Substitutions in an antibody Fv designed against a rhodanese-like protein

The target is a rhodanese-like domain-containing protein from Clostridiaceae. Its site is largely helical, with contributions from nearby loops and strands.

Target sequence: MYKDIDITESIKLIDENKDLIILDVRTEEEYKEDGYIKNAKLIPLGRLLFSIDELDGYEDSPILVYCRRGSRSMQACEILEDNGFTELYNMMGGFSKLVNEGPKELWNK

Starting Fv: VH: EVQLQQSGPDLVKPGASVKISCKTSGYTFILSRFHWVKQSHGKSLEWIGGIRAKSGKTSYNQKFKDKATMTVDKSSSTGYMELRSLTSEDSAVYYCTREDFDPDGNPYSIYWGQGTLVTVSS VL: DIQMTQTTSSLSASLGDRVTITCSASQGIGDSLNWYQQKPDGTVKLLIYYTDDLASGVPSRFSGSGSGTDYSLTISNLEPEDIATYYCQQFYRGTWTFGGGTKLEIK

The two are predicted to dock like this:
């Protein structure tokens, strides 16, 4: 079961967990144009099932999944859960909320 | 370009079962999630459940878990929903839907079948 | 269970009007909210997804807004083909719940 966590909890998870996989499920255009969380791996939601092997070996690693506002990353968490991933976090509010309320040093433009 | 063609209509007796088919096309069938929706005459839409085409994993509305069984046949790109132990309260139009994602543009799409009228009468 | 409420079951408006249909959720659902149009013949199509994204082929006079628990569908210039019933639908955490629907009639 994946967990919904807010921006404050997400920032804490990033700070406290050096092994955290940060998964961006937005489009390439959003990644390039709007910015992204530092060290995020981009796998757009529509490619996730085709590209699941890019996450081989991380099935039991903590993964923070984000998108623009939270729905795509929630759907990604459901897909990943069905494929054997056991420690999933959905960032509520997504990149939009992080940009507006979070520290600037966590993301690149 | 995605089309969903449902079987029916069906006229059935109380206590019987009915199995509704939903045939679709397209390369991405296996990547889709299918949902079934009930609409009694003059009433709102009710979600029955969803099924992932690739894994066959199902999620049911608790109201329907003892009434409906959803399956997929990957080789024919067809989803099925069986309704059992039919009563007059099961008379409704039943829709199948296909939930898709576009890998290049990230438009979310939900396609609807034409609906299947099920009438339960003695 | 997340309940979706459309308190207005029927709405009459004139051609050219701006119409707003509202929907509320029994708990927070983020942007996990869709809008559907059901024509009188029973055909259903997606209008708005992720709260405010316009589905392919849908006229730009349709728009969505909202967050948390409160959501709206707006039609900015009512046309005859907009006679339909409009449903909101949540999909938070993989379950679906529809609102009761708002039937739109043209005076």
């Amino acid at each position: 079961m994946y967990k919904d966590i807010d921006i404050t909890e997400s920032i804490k998870l990033i700070d406290e967990n050096k092994d955290l996989i940060i998964l961006d499920v937005r489009t390439e255009e959003e990644y390039k144009e709007d910015g992204y969380i530092k060290n995020a791996k981009l796998i757009p939601l529509g490619r996730l099932l085709f590209s699941i092997d890019e996450l081989d070996g991380y099935e039991d690693s903590p993964i923070l999944v984000y998108c623009r506002r939270g729905s795509r990353s929630m759907q990604a968490c459901e897909i990943l859960e069905d494929n054997g991933f056991t420690e999933l976090y959905n960032m509520m509010g997504g990149f939009s909320k992080l940009v507006n309320e979070g520290p600037k040093e966590l993301w690149n433009k | 370009e995605v089309q969903l063609q449902q079987s029916g209509p069906d006229l059935v007796k109380p206590g019987a079962s009915v199995k509704i088919s939903c045939k679709t096309s397209g390369y991405t069938f296996i990547l889709s999630r299918f949902h079934w929706v009930k609409q009694s005459h003059g009433k709102s839409l009710e979600w029955i459940g969803g099924i992932r085409a690739k894994s066959g994993k199902t999620s049911y509305n608790q109201k329907f878990k003892d009434k409906a069984t959803m399956t997929v046949d990957k080789s024919s790109s067809t989803g099925y929903m069986e309704l059992r132990s039919l009563t007059s309260e099961d008379s409704a139009v039943y829709y199948c839907t296909r939930e898709d994602f576009d890998p290049d543009g990230n438009p979310y799409s939900i396609y609807w079948g034409q609906g299947t009228l099920v009438t339960v009468s003695s | 269970d997340i309940q979706m409420t459309q308190t207005t079951s029927s709405l009459s408006a004139s051609l050219g009007d701006r119409v707003t249909i509202t929907c509320s959720a029994s708990q927070g659902i983020g942007d996990s909210l869709n809008w559907y149009q059901q024509k009188p013949d029973g055909t259903v199509k997606l209008l708005i997804y992720y709260t405010d994204d316009l589905a392919s082929g849908v006229p730009s006079r349709f728009s969505g807004s909202g967050s948390g628990t409160d959501y709206s569908l707006t039609i900015s210039n009512l046309e005859p083909e907009d006679i339909a019933t409009y449903y909101c639908q949540q999909f938070y955490r993989g379950t679906w719940t529809f609102g009761g629907g708002t039937k739109l009639e043209i005076k």

All structures and binding effects here are computed predictions, not measurements. Binder residues are marked HC (heavy chain) or LC (light chain), and unmarked residues are the target's. Numbering is sequential along each chain. Each candidate is built on the running best, initially the starting Fv, and compared with it.

Introducing HC Arg52Lys/LC Phe91Leu/LC Arg93Tyr into the binder sharply lowers its predicted affinity. Beforehand, HC Arg52 and LC Arg93 form salt bridges with Asp82 and Asp4 respectively, and LC Phe91 rests against Ser71 and Met74. Tyrosine cannot supply the charge facing Asp4, which may contribute, but the candidate has no reliable placement on the target.

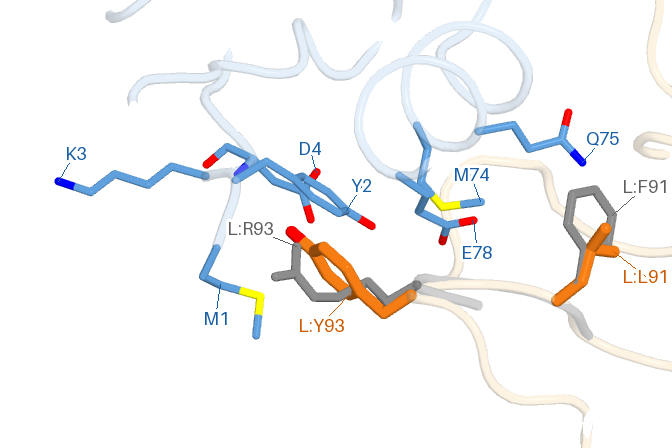
LC Arg93Tyr/LC Phe91Leu is overlaid on the earlier pose near Tyr2, Asp4 and Met74, with old side chains gray, new ones orange and target residues blue. In every panel, a dashed line is a polar contact in that particular model; the discussion ignores those that don't recur across predictions.

Introduced into the running best, LC Ser32Gln/Phe91Thr/Arg93Asn produces a large loss in predicted binding. LC Ser32 originally hydrogen-bonds to Ser71. The new contacts are uncertain, but a longer glutamine may fit poorly there, while CDR-L3 gives up both an aromatic ring and a positive charge.

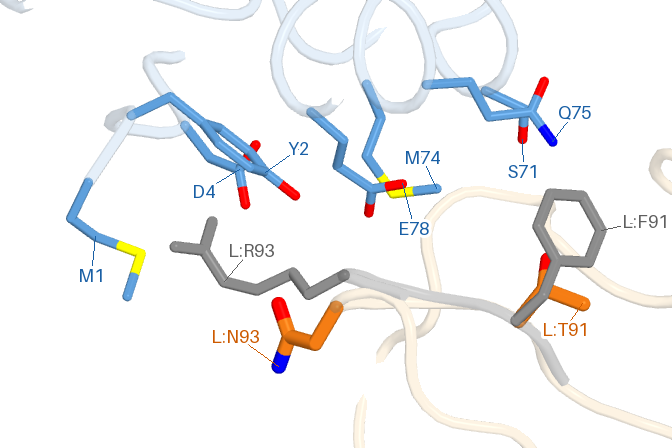
LC Arg93Asn/Phe91Thr is overlaid on the earlier pose near Asp4, Ser71 and Met74.

Taken as a set, HC Leu31Arg/Arg52Phe/Ser109Gly appears to disfavor binding strongly in the prediction. It puts a charge where HC Leu31 meets the nonpolar Leu49 and Phe50 and removes a salt bridge to Asp82; HC Ser109 has no stable contact to lose. Either charge change could matter, though no dependable complex emerges.

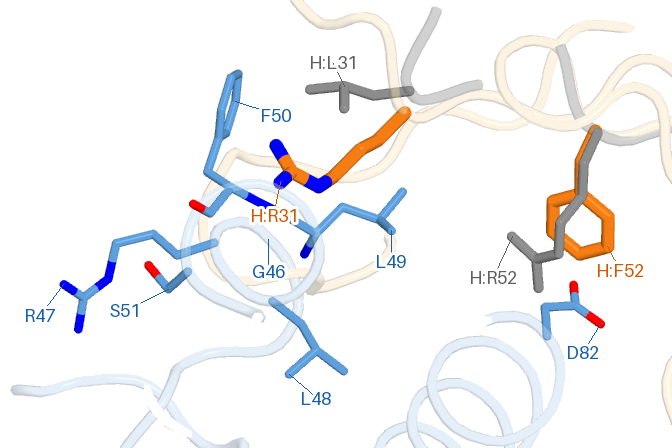
HC Leu31Arg/Arg52Phe is overlaid on the earlier pose near Leu49, Phe50 and Asp82.

Introducing HC Tyr27Leu/LC Asp53Leu/LC Phe91Ser greatly lowers modelled affinity and leaves the binding geometry unresolved. HC Tyr27 makes no lasting contact, so the likelier costs are the salt bridge from LC Asp53 to Arg68 and the ring beside Met74.

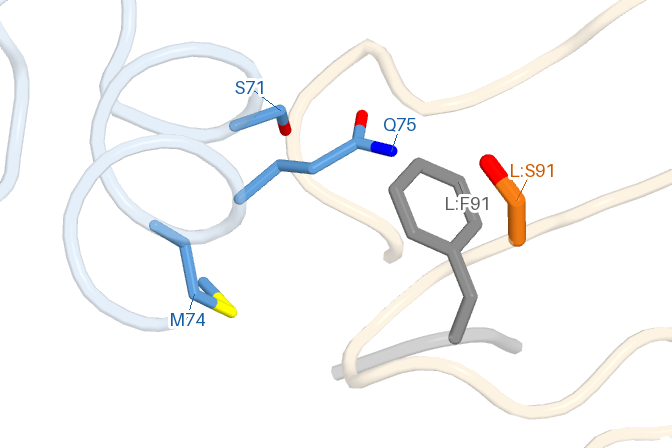
LC Phe91Ser is shown with Ser71, Met74 and Gln75.

In the running best, HC Tyr27Glu/HC Arg52Phe/LC Gly94Phe produces a steep loss in computed binding. Besides removing a charge partner of Asp82, it alters LC Gly94, whose backbone hydrogen-bonds to Glu78. Glycine allows backbone shapes that phenylalanine resists, so that bond may suffer, although the model is too uncertain to show it.

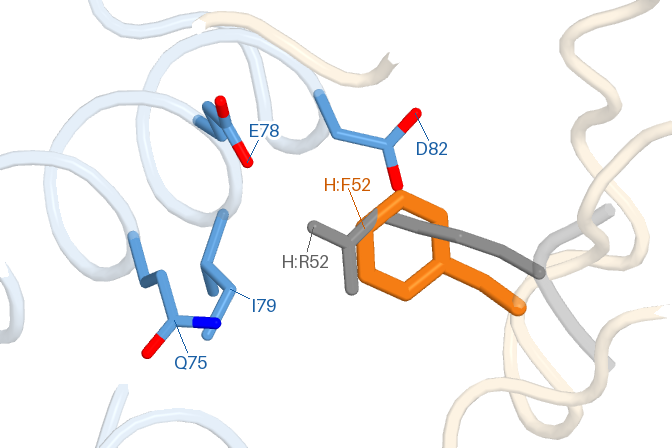
HC Arg52Phe is shown with Glu78, Ile79 and Asp82.

Taken together, HC Phe101Tyr/HC Pro103Ala/LC Arg93Asn is predicted to disfavor binding strongly. In the running best, HC Phe101 lies against Leu45 and Gln75, and HC Pro103 against Gly46. With no trustworthy new pose, an added hydroxyl, a looser CDR-H3 and the lost charge at Asp4 all remain possible causes.

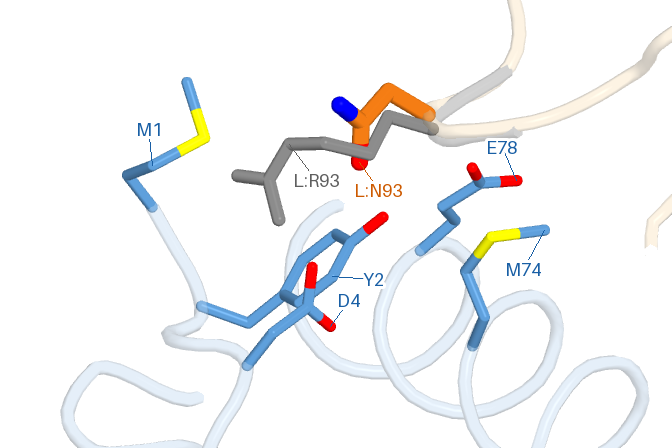
LC Arg93Asn is overlaid on the earlier pose near Tyr2 and Asp4.

Introducing HC Leu31Ala/Arg52Trp/Asp104Gly raises predicted affinity, and this candidate becomes the running best. In CDR-H2, HC Trp52 trades the salt bridge to Asp82 for packing across Glu78, Ile79 and Asp82. HC Ala31 keeps Phe50 but releases Leu49, and HC position 104 has no stable contact in either form. Elsewhere, hydrogen bonds appear from HC Lys54 to Asn83 and from HC Glu99 to Gln75, while HC Pro103 leaves Gly46. The broad indole plausibly suits this helical surface. Phenylalanine here accompanies losses, but with different partner substitutions, so the effect of ring size is not isolated.

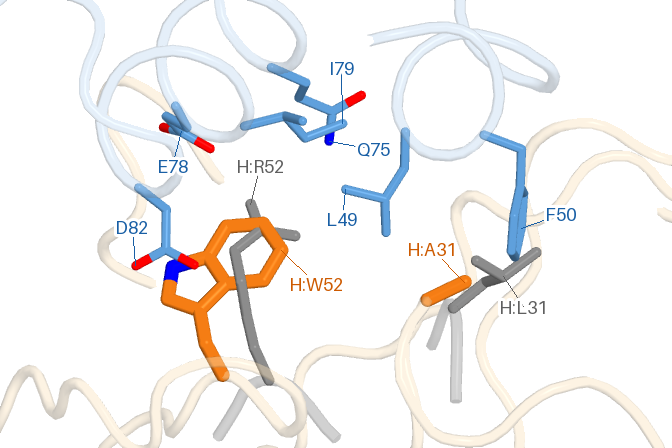
HC Arg52Trp/Leu31Ala is shown with Phe50, Glu78, Ile79 and Asp82.

Introduced into this new running best, HC Arg33Met/LC Asp52Glu/LC Arg93Asn produces a large predicted loss in binding. The original residues form salt bridges with Glu78, Arg69 and Asp4, respectively. Glutamate preserves its charge, so neutralizing the arginines seems the likelier cost, though the new contacts cannot be assigned.

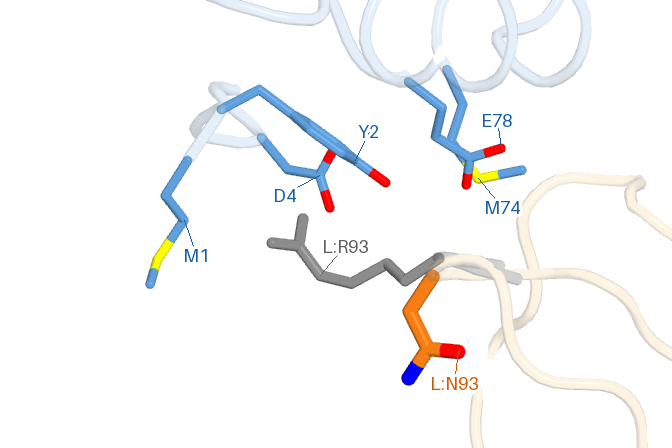
LC Arg93Asn is superimposed on the earlier pose beside Tyr2, Asp4 and Glu78.

As a group, HC Phe34Met/LC Gly30Leu/LC Thr51Ala appears to favor binding in the model and is carried forward. In CDR-L1, LC Leu30 reaches Met92, where glycine makes no lasting contact. The other substituted positions stay out of steady contact, and LC Asp31 and LC Ser32 lose their backbone hydrogen bonds to Ser71. The added hydrophobic contact may outweigh that loss, although indirect effects of the partner substitutions are also possible.

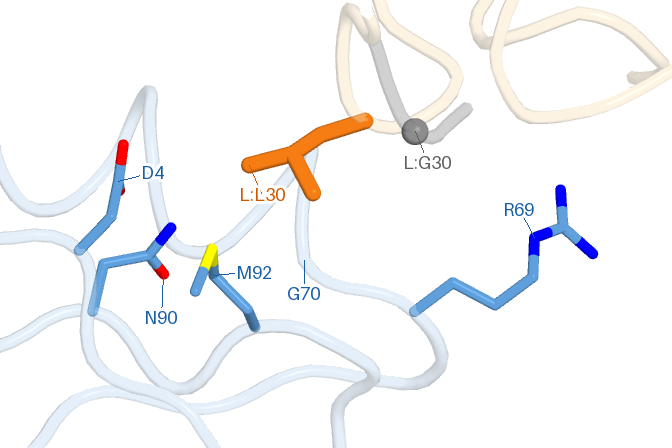
LC Gly30Leu is shown with Arg69, Gly70 and Met92.

Introducing HC Ser55Thr/LC Leu30Phe/LC Tyr50Leu markedly lowers expected affinity. Before the change, HC Ser55 hydrogen-bonds to Asp82, LC Leu30 meets Met92, and LC Tyr50 lies along Ser71 and Arg72 while hydrogen-bonding to Gln75. Leucine cannot make that bond, and the other replacements may crowd their neighbors, but no reliable structure confirms this.

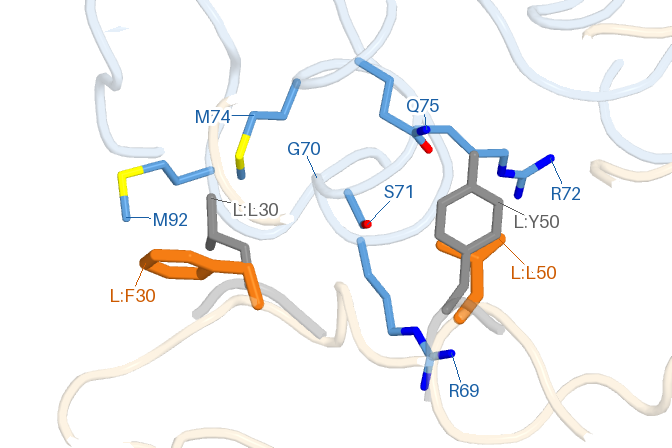
LC Tyr50Leu/Leu30Phe is shown with Ser71, Arg72, Gln75 and Met92.

Placed in the running best, HC Thr28Asn/HC Asp102Glu/LC Phe91Gly produces a large loss in modelled binding. LC Phe91 sits against Met74 and Gln75, whereas glycine only grazes Met74 and Glu78. HC Asn28 retains the Phe50 contact, and HC Glu102 meets Leu45 where aspartate brushes Gly46. The LC Leu30 backbone gains a hydrogen bond to Ser71, but HC Phe101 leaves Leu45, and HC Glu99 and HC Tyr108 lose hydrogen bonds to Gln75. Removing the ring probably hollows the interface, though the HC changes may share responsibility.

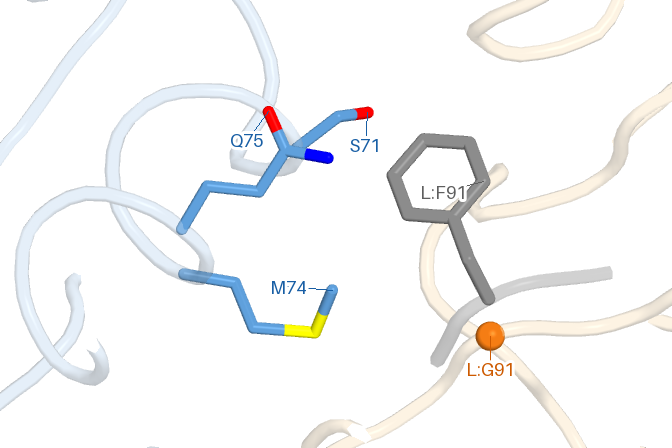
LC Phe91Gly is shown with Ser71, Met74 and Gln75.

Taken together, HC Ile30Pro/LC Ser32Tyr/LC Tyr50Phe is computed to disfavor binding heavily. HC Ile30 only skims Leu49, while LC Ser32 and LC Tyr50 hydrogen-bond to Ser71 and Gln75. The resulting arrangement is uncertain, but bulk beside Ser71, the missing hydroxyl near Gln75 or a proline-constrained CDR-H1 could each contribute.

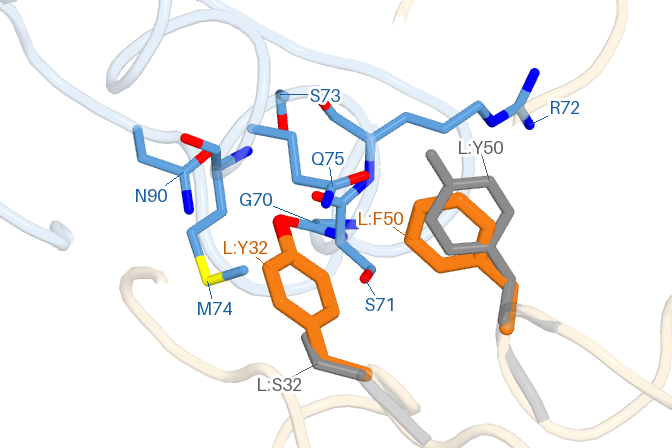
LC Tyr50Phe/Ser32Tyr is overlaid on the earlier pose near Ser71, Arg72 and Gln75.

Introducing HC Lys54Arg/LC Leu30Lys/LC Gly94Lys severely lowers predicted affinity, with no well-defined complex. The replaced residues contact Asn83, Met92 and Glu78, respectively. Lysine is probably a poor partner for the nonpolar Met92, and replacing LC Gly94 may again disturb its backbone hydrogen bond.

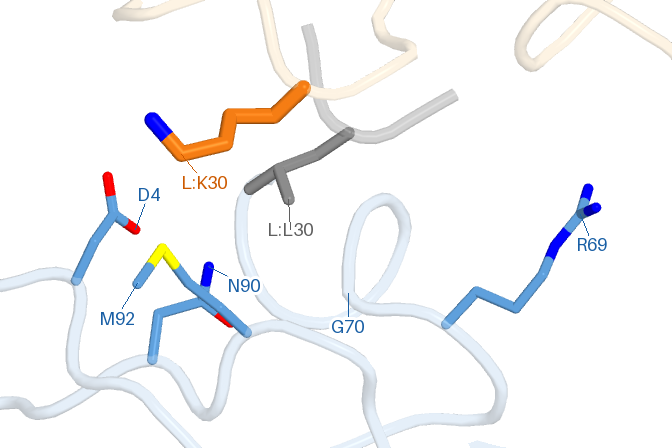
LC Leu30Lys is shown with Arg69, Gly70 and Met92.

Introduced into the running best, HC Lys54Arg/HC Pro103Lys/LC Tyr92Lys produces a large loss in expected binding. HC Lys54 bonds to Asn83, HC Pro103 by now rests on Phe50, and LC Tyr92 hydrogen-bonds to Asp4 while covering Met74. Flexible, charged lysines may replace these rings poorly, although their placement is unknown.

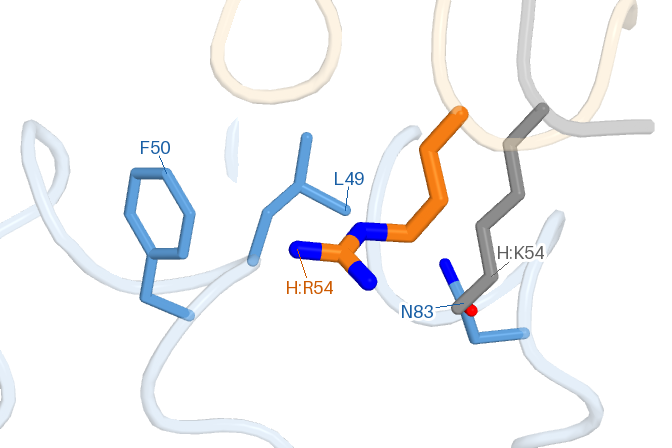
HC Lys54Arg is shown with Leu49, Phe50 and Asn83.

In combination, HC Pro103Leu/HC Pro107Met/LC Phe91Gly appears strongly unfavorable to modelled binding. The ring against Met74 and Gln75 is again removed, as is the proline against Phe50. HC Pro107 has no persistent contact, but losing both prolines may loosen CDR-H3. The pose is too doubtful to separate these effects.

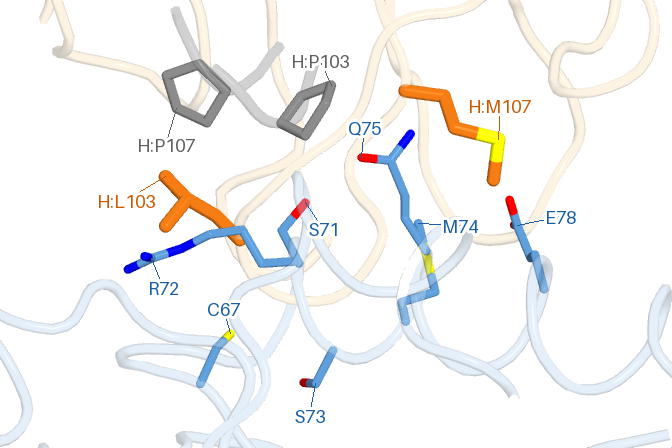
HC Pro103Leu/Pro107Met is overlaid on the earlier pose with Ser71, Arg72 and Gln75.

Introducing HC Glu99Arg/LC Ser32Thr/LC Tyr92Arg sharply lowers computed affinity. The original residues hydrogen-bond to Gln75, Ser71 and Asp4, respectively. No credible pose results; the charge reversal, an added methyl beside Ser71 and the loss of aromatic cover for Met74 are all plausible costs.

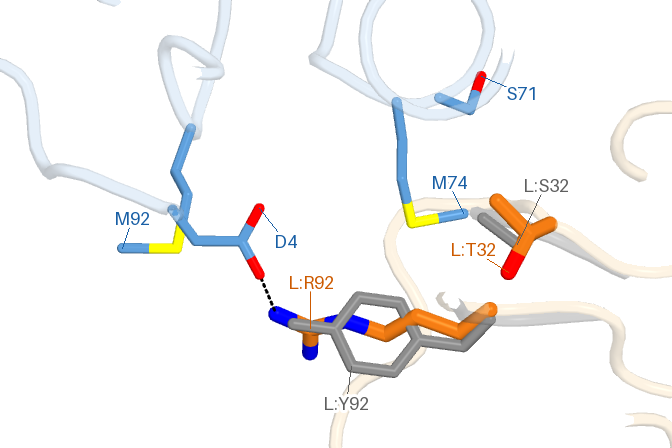
LC Tyr92Arg/Ser32Thr is shown with Asp4, Ser71 and Met74.

In the running best, HC Ile30Ala/HC Arg33Trp/LC Arg93Pro produces a steep predicted loss in binding. HC Ile30 makes only marginal contact with Leu49, whereas the arginines pair with Glu78 and Asp4, and LC Arg93 also engages Tyr2. Losing those pairings is the likelier explanation, though the new interface is undetermined.

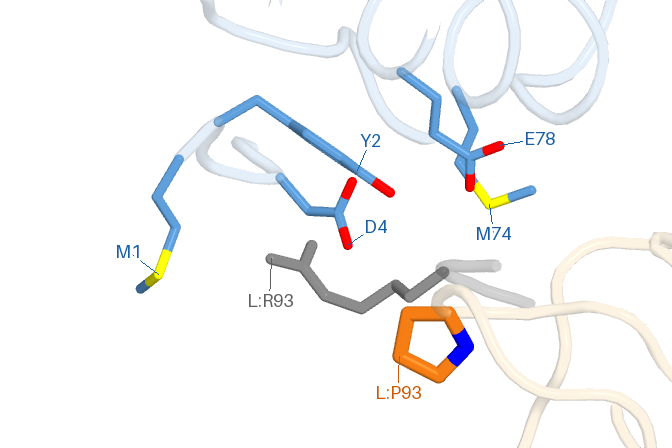
LC Arg93Pro is overlaid on the earlier pose near Tyr2 and Asp4.

Taken as a set, HC Gly105Val/HC Asn106Glu/LC Ala55Glu appears to favor binding in the prediction and is retained. None of these positions contacts the target steadily before or after. Nearby in CDR-H3, however, HC Asp102 gains contact with Phe50, HC Pro103 with Arg47 and HC Pro107 with Leu45, while HC Glu99 and HC Tyr108 lose hydrogen bonds to Gln75. Direct contacts do not explain the gain, which may reflect a resettling of the loop.

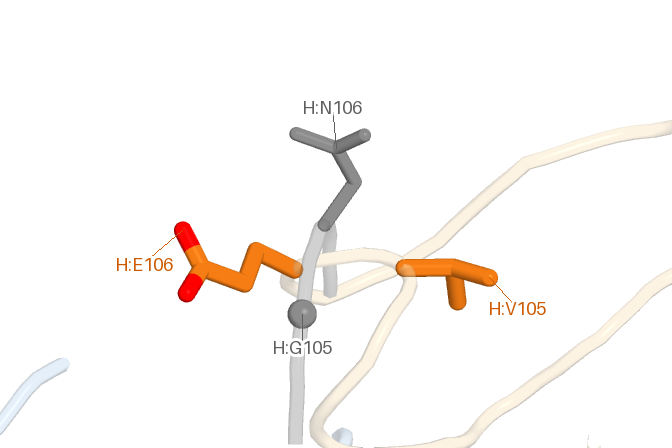
HC Asn106Glu/Gly105Val is shown, with no target residue near enough to draw.

This candidate is the overall best, with a confidently modelled interface and far better predicted binding than the starting Fv. It carries HC Leu31Ala/Phe34Met/Arg52Trp/Asp104Gly/Gly105Val/Asn106Glu and LC Gly30Leu/Thr51Ala/Ala55Glu.

Final Fv: VH: EVQLQQSGPDLVKPGASVKISCKTSGYTFIASRMHWVKQSHGKSLEWIGGIWAKSGKTSYNQKFKDKATMTVDKSSSTGYMELRSLTSEDSAVYYCTREDFDPGVEPYSIYWGQGTLVTVSS VL: DIQMTQTTSSLSASLGDRVTITCSASQGILDSLNWYQQKPDGTVKLLIYYADDLESGVPSRFSGSGSGTDYSLTISNLEPEDIATYYCQQFYRGTWTFGGGTKLEIK

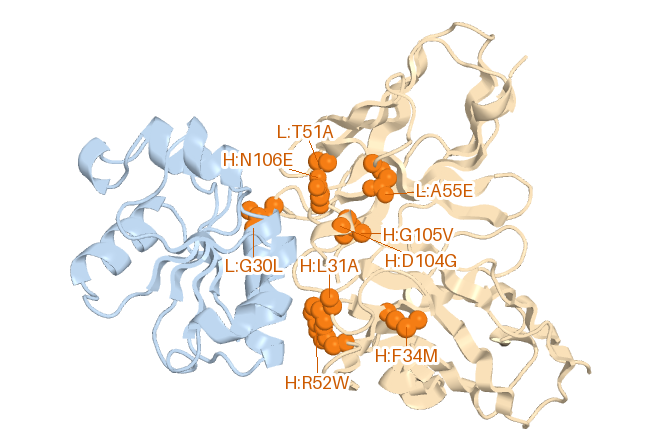
The final complex is shown with the target pale blue, the binder pale orange and side chains that differ from the start as orange spheres.

Because substitutions always occur in groups, preferences at single positions are inferences. The predictions favor aromatic side chains along the helix from Ser71 to Asn83: LC Tyr50 at Ser71, Arg72 and Gln75, LC Phe91 and LC Tyr92 at Met74, HC Phe101 and HC Tyr108 at Gln75, and HC Trp52 across Glu78, Ile79 and Asp82. Around these they favor complementary charges, with HC Arg33 facing Glu78, LC Arg93 facing Asp4, and LC Asp31 and LC Asp52 facing Arg69. The small LC Ser32, LC Gly94 and HC Ser55 supply hydrogen bonds, as does HC Lys54. Nonpolar contacts complete the interface, with LC Leu30 on Met92, HC Ala31 and HC Pro103 on Phe50, and HC Pro107 on Leu45.

The predictions disfavor candidates that shrink LC Phe91, neutralize HC Arg33 or LC Arg93, replace LC Tyr50 or LC Tyr92, enlarge LC Ser32 or LC Gly94, or put positive charges in place of the nonpolar contacts. They do allow the salt bridge at HC position 52 to give way to broad tryptophan packing, and they suggest that CDR-H3 residues outside direct contact are worth varying while its prolines stay in place.